Substitutions in a nanobody directed at an ASCH domain-containing protein

Target, an ASCH domain-containing protein from Erwiniaceae: MQYLEIVPRLIPAVRNGTKRHTIRWQEGAVRCGPLTYINQQDPSERLVVWVTEVKTMSLSQAADYLGMSAEWPDPIMLAGMREHYPAIELDSAVVIIHHLSPAATQARFDAGDV

Starting nanobody, numbered sequentially along the chain: DVQLVESGGGLVNPGGSLRLSCAASGRGFSLMIVGWFRQAPGKEREFVVAIAHNDRTKDAVSLEGRFTISRDNAKNTVYLQINSLRPEDTAVYYCASGFPIFIPSVRDPDNWKYWGQGTLVTVSS

Computed backbone of the complex, before any changes:
């Protein structure tokens, strides 16, 4: 079972389906299929999502790829990512992991598509 | 880390105006999105308005343009101008901030990392 830690304040957005991706740097490999988000501050709180796509690109390309260039110019992208990865640079290779909501993931399991 | 302090609240008559201030200390405030929320007695915090680094704004549709946000990065301060005040605007007003890549929905108070202590606005009935 593959896992990613997540900060508690983002869990509601994963749960309600507004957060459908995560940007990671120098973490373990992630594949399409089931992924468990684990609350960084409460390991008993977990959400299962289905990974649909995994893309690798430079951090400098991520905002355009995600359609957020106006909201996430390079200085903002870099400053935000450095809250979690102090050594990250714009040319760092990040992984963008796309996934279903927990509800859509459960519906996939209930339909026997796993 | 960023610390936020709101000021400018007080008692006003209906139809009056107030300007609230959100002064920041710490690093990175000029690169953050900044928002105002409010909480009336017995209610949940609700989104009022937000301003991005490039001065683009998003506001709650129900406020009818009565709330104007502005930003002065030289002073590390964001302002909320509230016009045509109504008794239902009575609330504690909170400033919030964070990097937009970690705020999936600006309208959801749970998504914001940094919060001030709030300033009380009372509109007499």
């Amino acid at each position: 079972m593959q896992y990613l830690e997540i900060v508690p304040r983002l869990i509601p957005a994963v749960r309600n389906g507004t957060k459908r991706h995560t940007i990671r740097w120098q973490e373990g490999a992630v594949r399409c299929g089931p992924l468990t988000y684990i609350n960084q501050q409460d390991p008993s709180e977990r959400l299962v999502v289905w990974v649909t796509e995994v893309k690798t690109m430079s951090l400098s390309q991520a905002a355009d790829y995600l359609g957020m260039s106006a909201e996430w110019p390079d200085p903002i992208m870099l400053a935000g990512m450095r809250e979690h990865y102090p050594a990250i640079e714009l040319d760092s290779a990040v992984v963008i992991i796309h996934h279903l909501s927990p509800a859509a993931t459960q519906a996939r399991f209930d339909a026997g598509d796993v | 880390d960023v610390q936020l302090v709101e000021s400018g609240g007080g008692l006003v008559n209906p139809g009056g105006s107030l300007r609230l201030s959100c002064a920041a200390s710490g690093r990175g405030f000029s690169l953050m999105i900044v928002g105002w929320f409010r909480q009336a007695p017995g209610k949940e915090r609700e989104f009022v308005v937000a301003i991005a680094h490039n001065d683009r704004t998003k506001d709650a549709v129900s406020l009818e343009g009565r709330f104007t946000i502005s930003r002065d990065n030289a002073k590390n301060t964001v302002y909320l101008q509230i016009n045509s005040l109504r008794p239902e605007d009575t609330a504690v007003y909170y400033c919030a901030s964070g990097f937009p890549i970690f705020i999936p929905s600006v309208r959801d108070p749970d998504n914001w990392k940094y919060w001030g202590q709030g300033t009380l606005v009372t509109v007499s009935s």

All structures and outcomes described here are computed predictions, not experimental measurements.

1. H53Y+I101M+N111P vs. the starting design, in predicted binding: a large advantage to the starting design, which remains the running best. There, binder H53 in CDR2 lies against target E71, P73 and I76. In CDR3, I101 meets target W72, M77, G80 and M81, while N111 grazes target R9 and A13. The variant cannot be placed reliably, so its contacts offer no explanation.

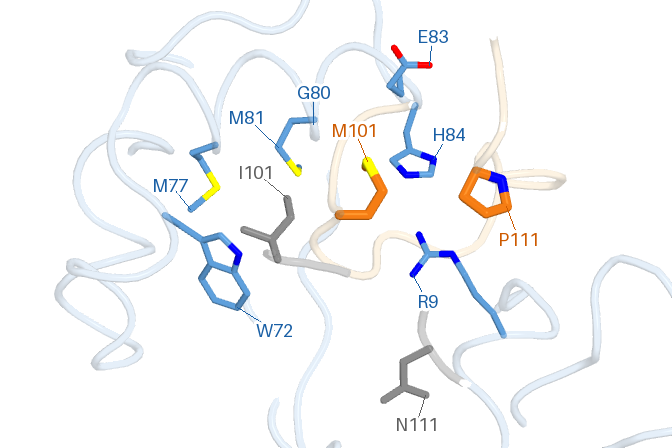
Binder I101M+N111P near target R9, W72, M77 and M81, with old side chains gray, new ones orange and target residues blue. In every panel, a dashed line is a polar contact in that particular model; the text follows the consensus of the predictions, so the two can differ.

2. R56N+P100M+Y114V is predicted to leave the binder holding the target much less tightly. In the running best, binder P100 rests on target W72 and I76, Y114 hydrogen-bonds to target E83, and R56 brushes target A70 and E71. No dependable pose emerges for the variant. Removing proline may relax a useful bend in CDR3, although that substitution is not tested alone.

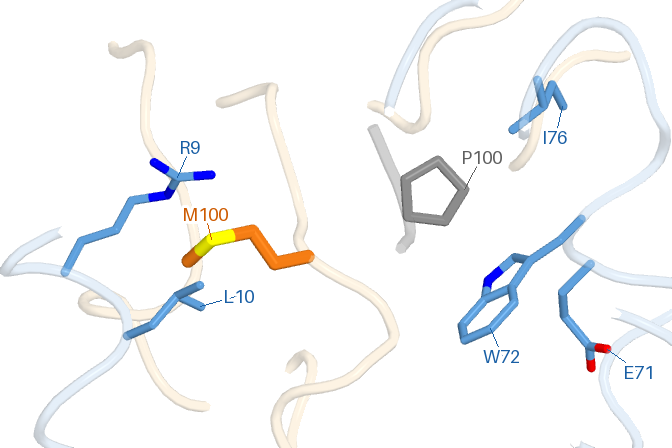
Binder P100M overlaid on the earlier pose, with target R9, L10, E71, W72 and I76.

3. Flagging L31V+F102W+Y114L: predicted to be far looser than the running best. Binder L31 in CDR1 originally covers target P75 and I76, and F102 in CDR3 sits against target G80, M81 and H84. Valine has less reach, tryptophan needs more room, and leucine cannot hydrogen-bond to target E83 through its side chain. With the variant's placement uncertain, any of these could contribute.

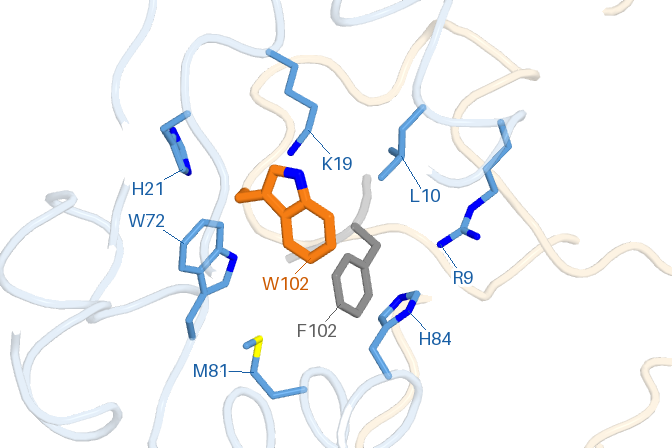
Binder F102W overlaid on the earlier pose, with target residues including W72, M81 and H84.

4. The binder is modified through F99H+F102Y+Y114N, and its computed affinity falls sharply. Binder F99 in CDR3 normally lies across target A79, G80 and E83, on the same helix that F102 touches. Both phenylalanines become more polar, which may make them costlier to bury, and Y114 is shortened. The design yields no reliable pose against which to check this.

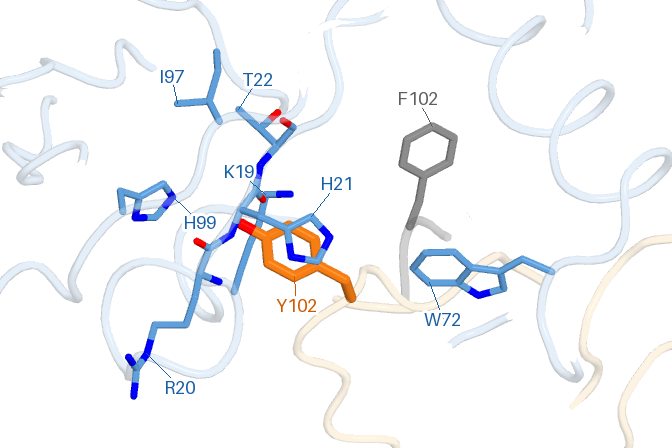
Binder F102Y overlaid on the earlier pose, with target residues including K19, R20, H21 and W72.

5. The H53Y+I101M variant's predicted affinity rises above the running best, and both substitutions are carried forward. Binder Y53 keeps the contacts with target E71, P73 and I76 and adds a hydrogen bond to the target's A70 backbone. Flexible, unbranched M101 retains target W72 and M77, exchanging G80 and M81 for I76. Either substitution could supply the gain. Design 1 differs only by N111P, so that proline is strongly unfavorable in this background.

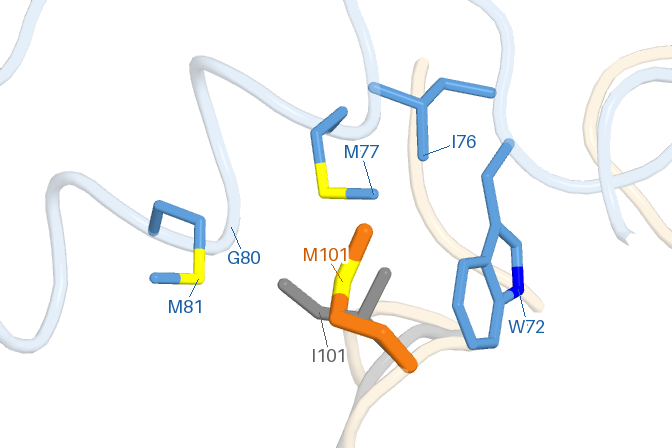
Binder I101M with target W72, I76, M77, G80 and M81.

6. In the F99D+D110T variant, the binder's modelled hold on the target is much weaker, and its position is unresolved. Binder D110 only skims target R9 and P12, whereas F99 covers target A79, G80 and E83. Aspartate at 99 would remove the aromatic surface and put a negative charge beside that glutamate, a plausible but unisolated cause.

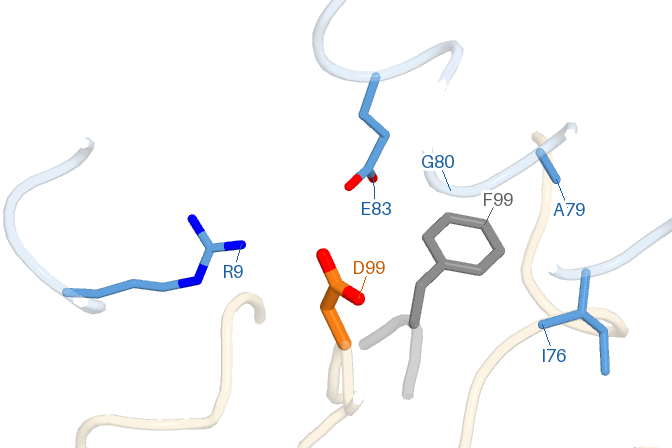
Binder F99D overlaid on the earlier pose, with target R9, I76, A79, G80 and E83.

7. M101I+F102Y+N111D vs. the running best, in predicted binding: a large advantage to the running best. Binder position 101 reverts to isoleucine, and position 111 gains a charge near target R9. As in design 4, F102 acquires a hydroxyl that may fit poorly against target G80, M81 and H84. Neither design isolates that change or gives a trustworthy pose.

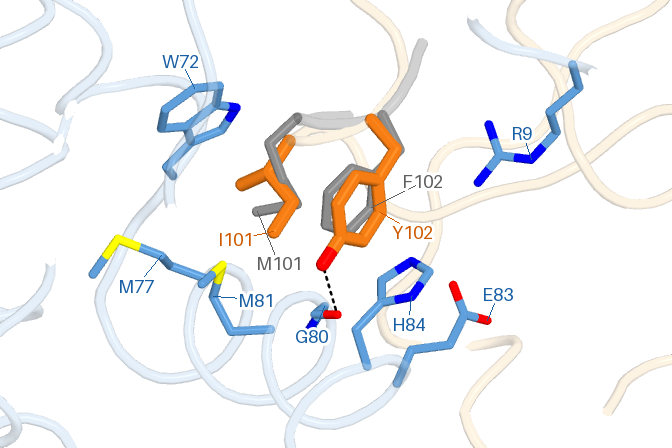
Binder F102Y+M101I with target residues including W72, M77, G80, M81 and H84.

8. N54D+P100F is expected to leave the binder attached much less tightly. Binder N54 in CDR2 has only glancing contact with target A70, while the compact P100 ring fits against target W72 and I76. Phenylalanine is bulkier and lacks proline's backbone constraint, so crowding or a changed loop shape is conceivable. The variant's own contacts cannot be assigned with confidence.

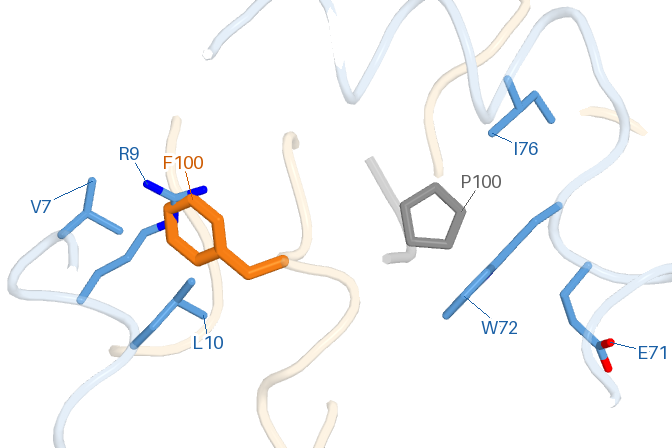
Binder P100F overlaid on the earlier pose, with target residues including E71, W72 and I76.

9. Flagging I33L+K58Y+D110S: predicted to be tighter than the running best, which it replaces. Binder positions 33 in CDR1 and 58 in CDR2 make no persistent target contact before or after. S110, like the aspartate it replaces, only brushes target R9 and P12. The contacts do not explain the gain, which might arise indirectly through loop conformation.

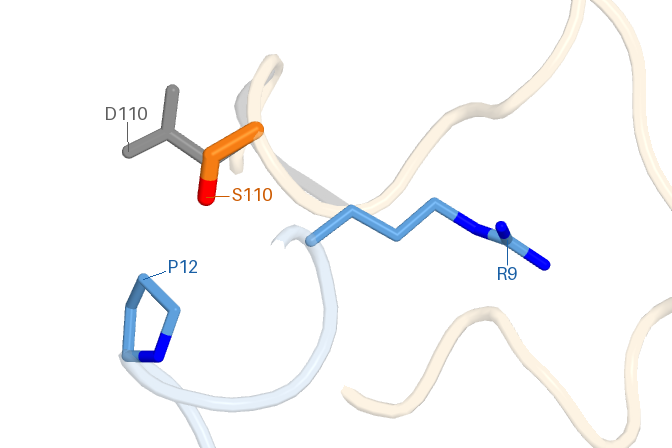
Binder D110S with target R9 and P12.

10. With L31F+P100M, the binder's computed affinity drops steeply. Binder F31 keeps target P75 and I76 and adds A79, but M100 leaves target W72 and I76 for E71. Binder M101 also loses target I76 while gaining G80 and M81, and the F102 backbone hydrogen-bonds to target R9. The new contacts bring no net benefit, possibly because CDR3 has shifted from its hydrophobic seat.

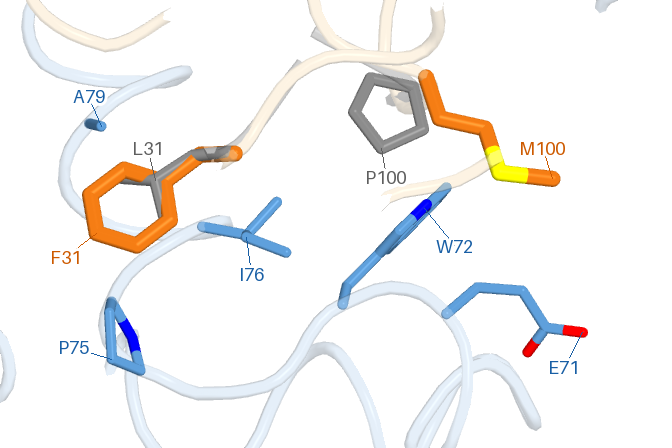
Binder L31F+P100M with target E71, W72, P75, I76 and A79.

11. The G28D+D55G+N111P variant's predicted affinity climbs above the running best, and all three substitutions are kept. Binder P111 makes a backbone hydrogen bond to target R9, D28 in CDR1 grazes target A79, and position 55 still has no lasting contact. Elsewhere, binder M101 gains target G80, S105 meets target T18, and D108 hydrogen-bonds to target N16, while P104 leaves target L10. Proline may organize this stretch of CDR3. Since it is harmful in design 1, its effect probably depends on other residues, perhaps the adjacent S110, unless its companions here outweigh a cost.

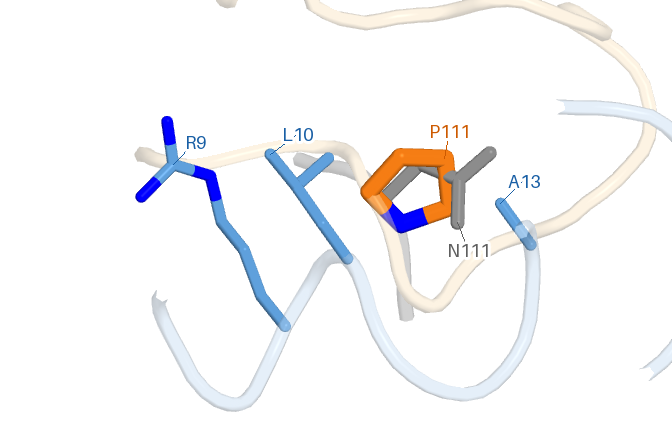
Binder N111P with target R9, L10 and A13.

12. In the L31R+R56I+P111D variant, the binder's predicted grip is much weaker. Binder R31 still touches target P75 and I76, but brings a charge to that nonpolar patch. I56 forfeits the salt bridge that R56 now makes with target E71. D111 preserves the backbone bond to target R9, yet binder S105, D108 and S110 lose target T18, N16 and P12, respectively. This is consistent with proline supporting the surrounding loop.

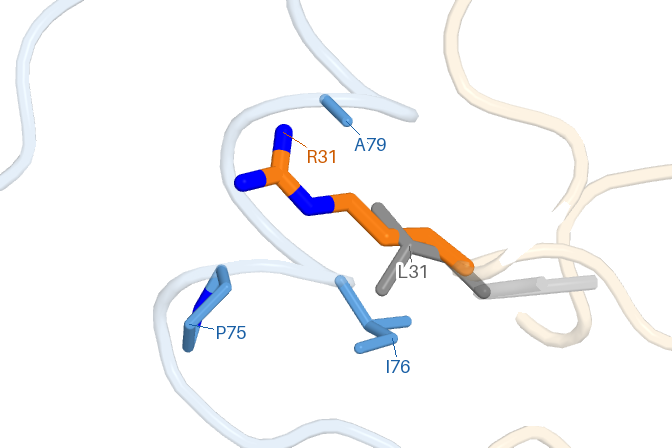
Binder L31R with target P75, I76 and A79.

13. R56N+Y114H vs. the running best, in computed binding: roughly a tie, and neither substitution is kept. Binder N56 loses the salt bridge to target E71, and H114 scarcely reaches target E83, to which tyrosine hydrogen-bonds. Both polar links therefore seem dispensable here, which cautions against blaming designs 2 to 4 on the missing Y114 bond alone.

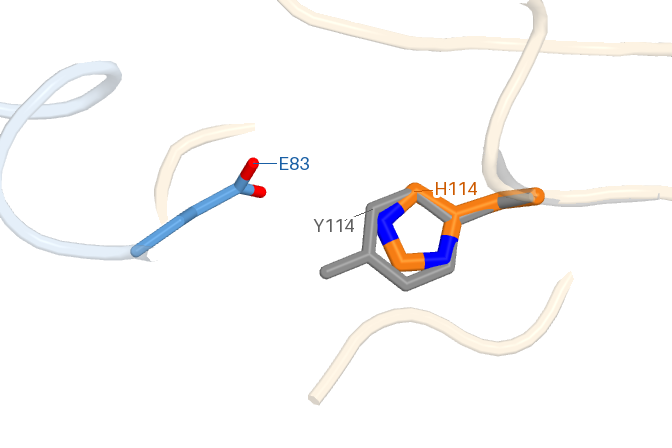
Binder Y114H with target E83.

14. Y53D+F99R+M101L is predicted to leave the binder far less tightly bound. No credible pose results, so only the earlier contacts offer clues. Aspartate at binder position 53 would face acidic target E71 without a ring to cover P73 and I76. Arginine at 99 might pair with target E83 but sacrifices aromatic packing, and leucine at 101 adds a branch near target W72 and M77.

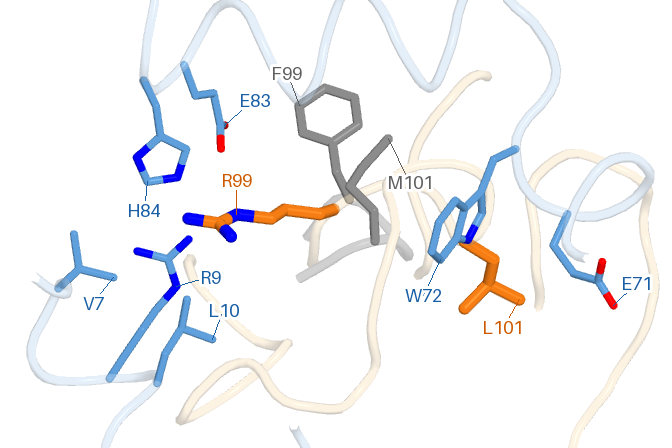
Binder M101L+F99R overlaid on the earlier pose, with target residues including R9, W72, E83 and H84.

15. Flagging Y53D+P111W+Y114H: modelled as much looser than the running best. Binder D53 retains only target I76, losing E71, P73 and the A70 hydrogen bond. W111 trades the backbone bond to target R9 for contact with L10, A13 and K19, while binder P104 loses target T18 and K19, and S105 loses T18. Because Y114H is tolerated in design 13, the other two substitutions are the likelier causes.

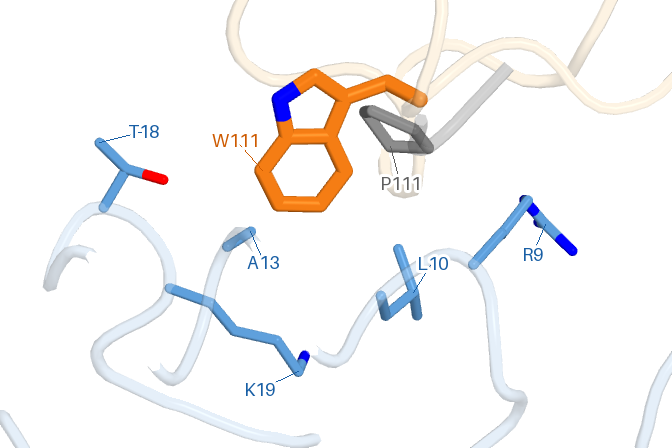
Binder P111W with target R9, L10, A13, T18 and K19.

16. The binder is modified through F99Y+D108V+P111A, and its expected affinity falls. Binder Y99 preserves the contacts with target A79, G80 and E83. However, V108 cannot make aspartate's hydrogen bond to target N16, A111 only skims target R9, and S105 and S110 release target T18 and P12. The loss appears to lie in this later part of CDR3, though a cost from the tyrosine hydroxyl is not excluded.

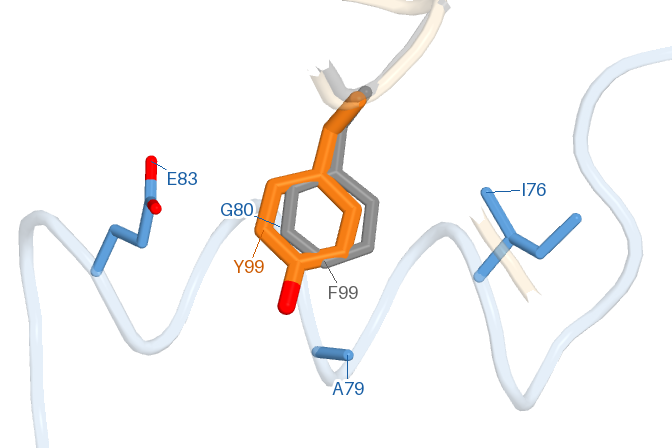
Binder F99Y with target I76, A79, G80 and E83.

17. The D28G+N54D+M101A variant's predicted affinity sinks below the running best. Binder A101 reaches only target W72, giving up I76, M77 and G80. The faint contacts at binder positions 28 and 54 disappear and Y53 loses target E71, although R56 gains a hydrogen bond to the target's A70 backbone. An underfilled hydrophobic patch is a likely explanation, but M101A is not isolated.

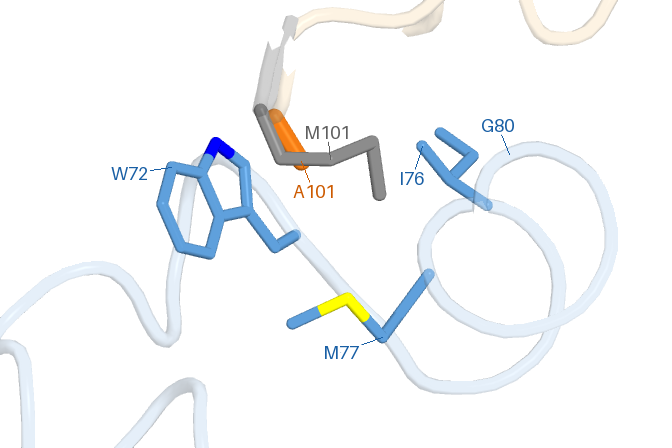
Binder M101A with target W72, I76, M77 and G80.

The overall best is design 11, which carries G28D+I33L+H53Y+D55G+K58Y+I101M+D110S+N111P. It has a confidently modelled interface and is predicted to bind far better than the starting nanobody.

Final sequence: DVQLVESGGGLVNPGGSLRLSCAASGRDFSLMLVGWFRQAPGKEREFVVAIAYNGRTYDAVSLEGRFTISRDNAKNTVYLQINSLRPEDTAVYYCASGFPMFIPSVRDPSPWKYWGQGTLVTVSS

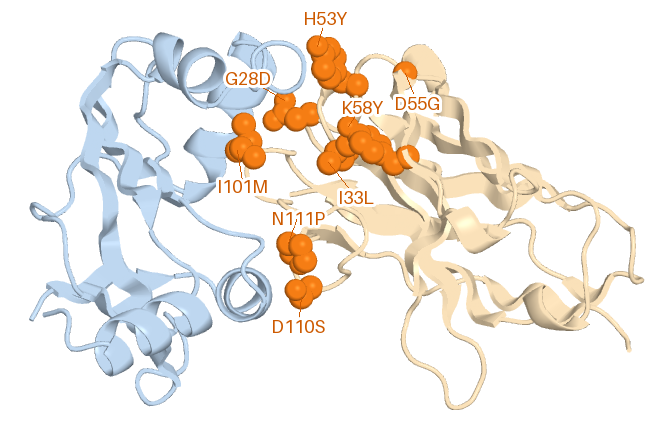
The whole final complex, with the target pale blue, the binder pale orange and side chains that differ from the start as orange spheres.

The predictions favor a binder that covers the target's surface from W72 to H84 with closely fitted nonpolar side chains. CDR3 supplies most of them: phenylalanine at 99 and 102, compact proline at 100, and a long hydrophobic residue such as methionine at 101. Beside these, binder L31 covers target P75 and I76, and Y53 combines ring packing with a hydrogen bond to the target's A70 backbone.

A second, more polar patch involves target R9, P12, N16, T18 and K19. Here the predictions favor binder P104, small serines at 105 and 110, a hydrogen-bond acceptor at 108, and proline at 111, the last only in the later sequence background. Binder K113 forms a salt bridge with target E83 but is never varied, while the polar links from R56 and Y114 appear less important.

The changes to avoid are inferred from combined substitutions. They are bulk at binder position 100, a larger or more polar ring at 102, truncation at 101, charge at 31, 53 or 99, and replacements at 108 or 111 that detach CDR3 from the second patch.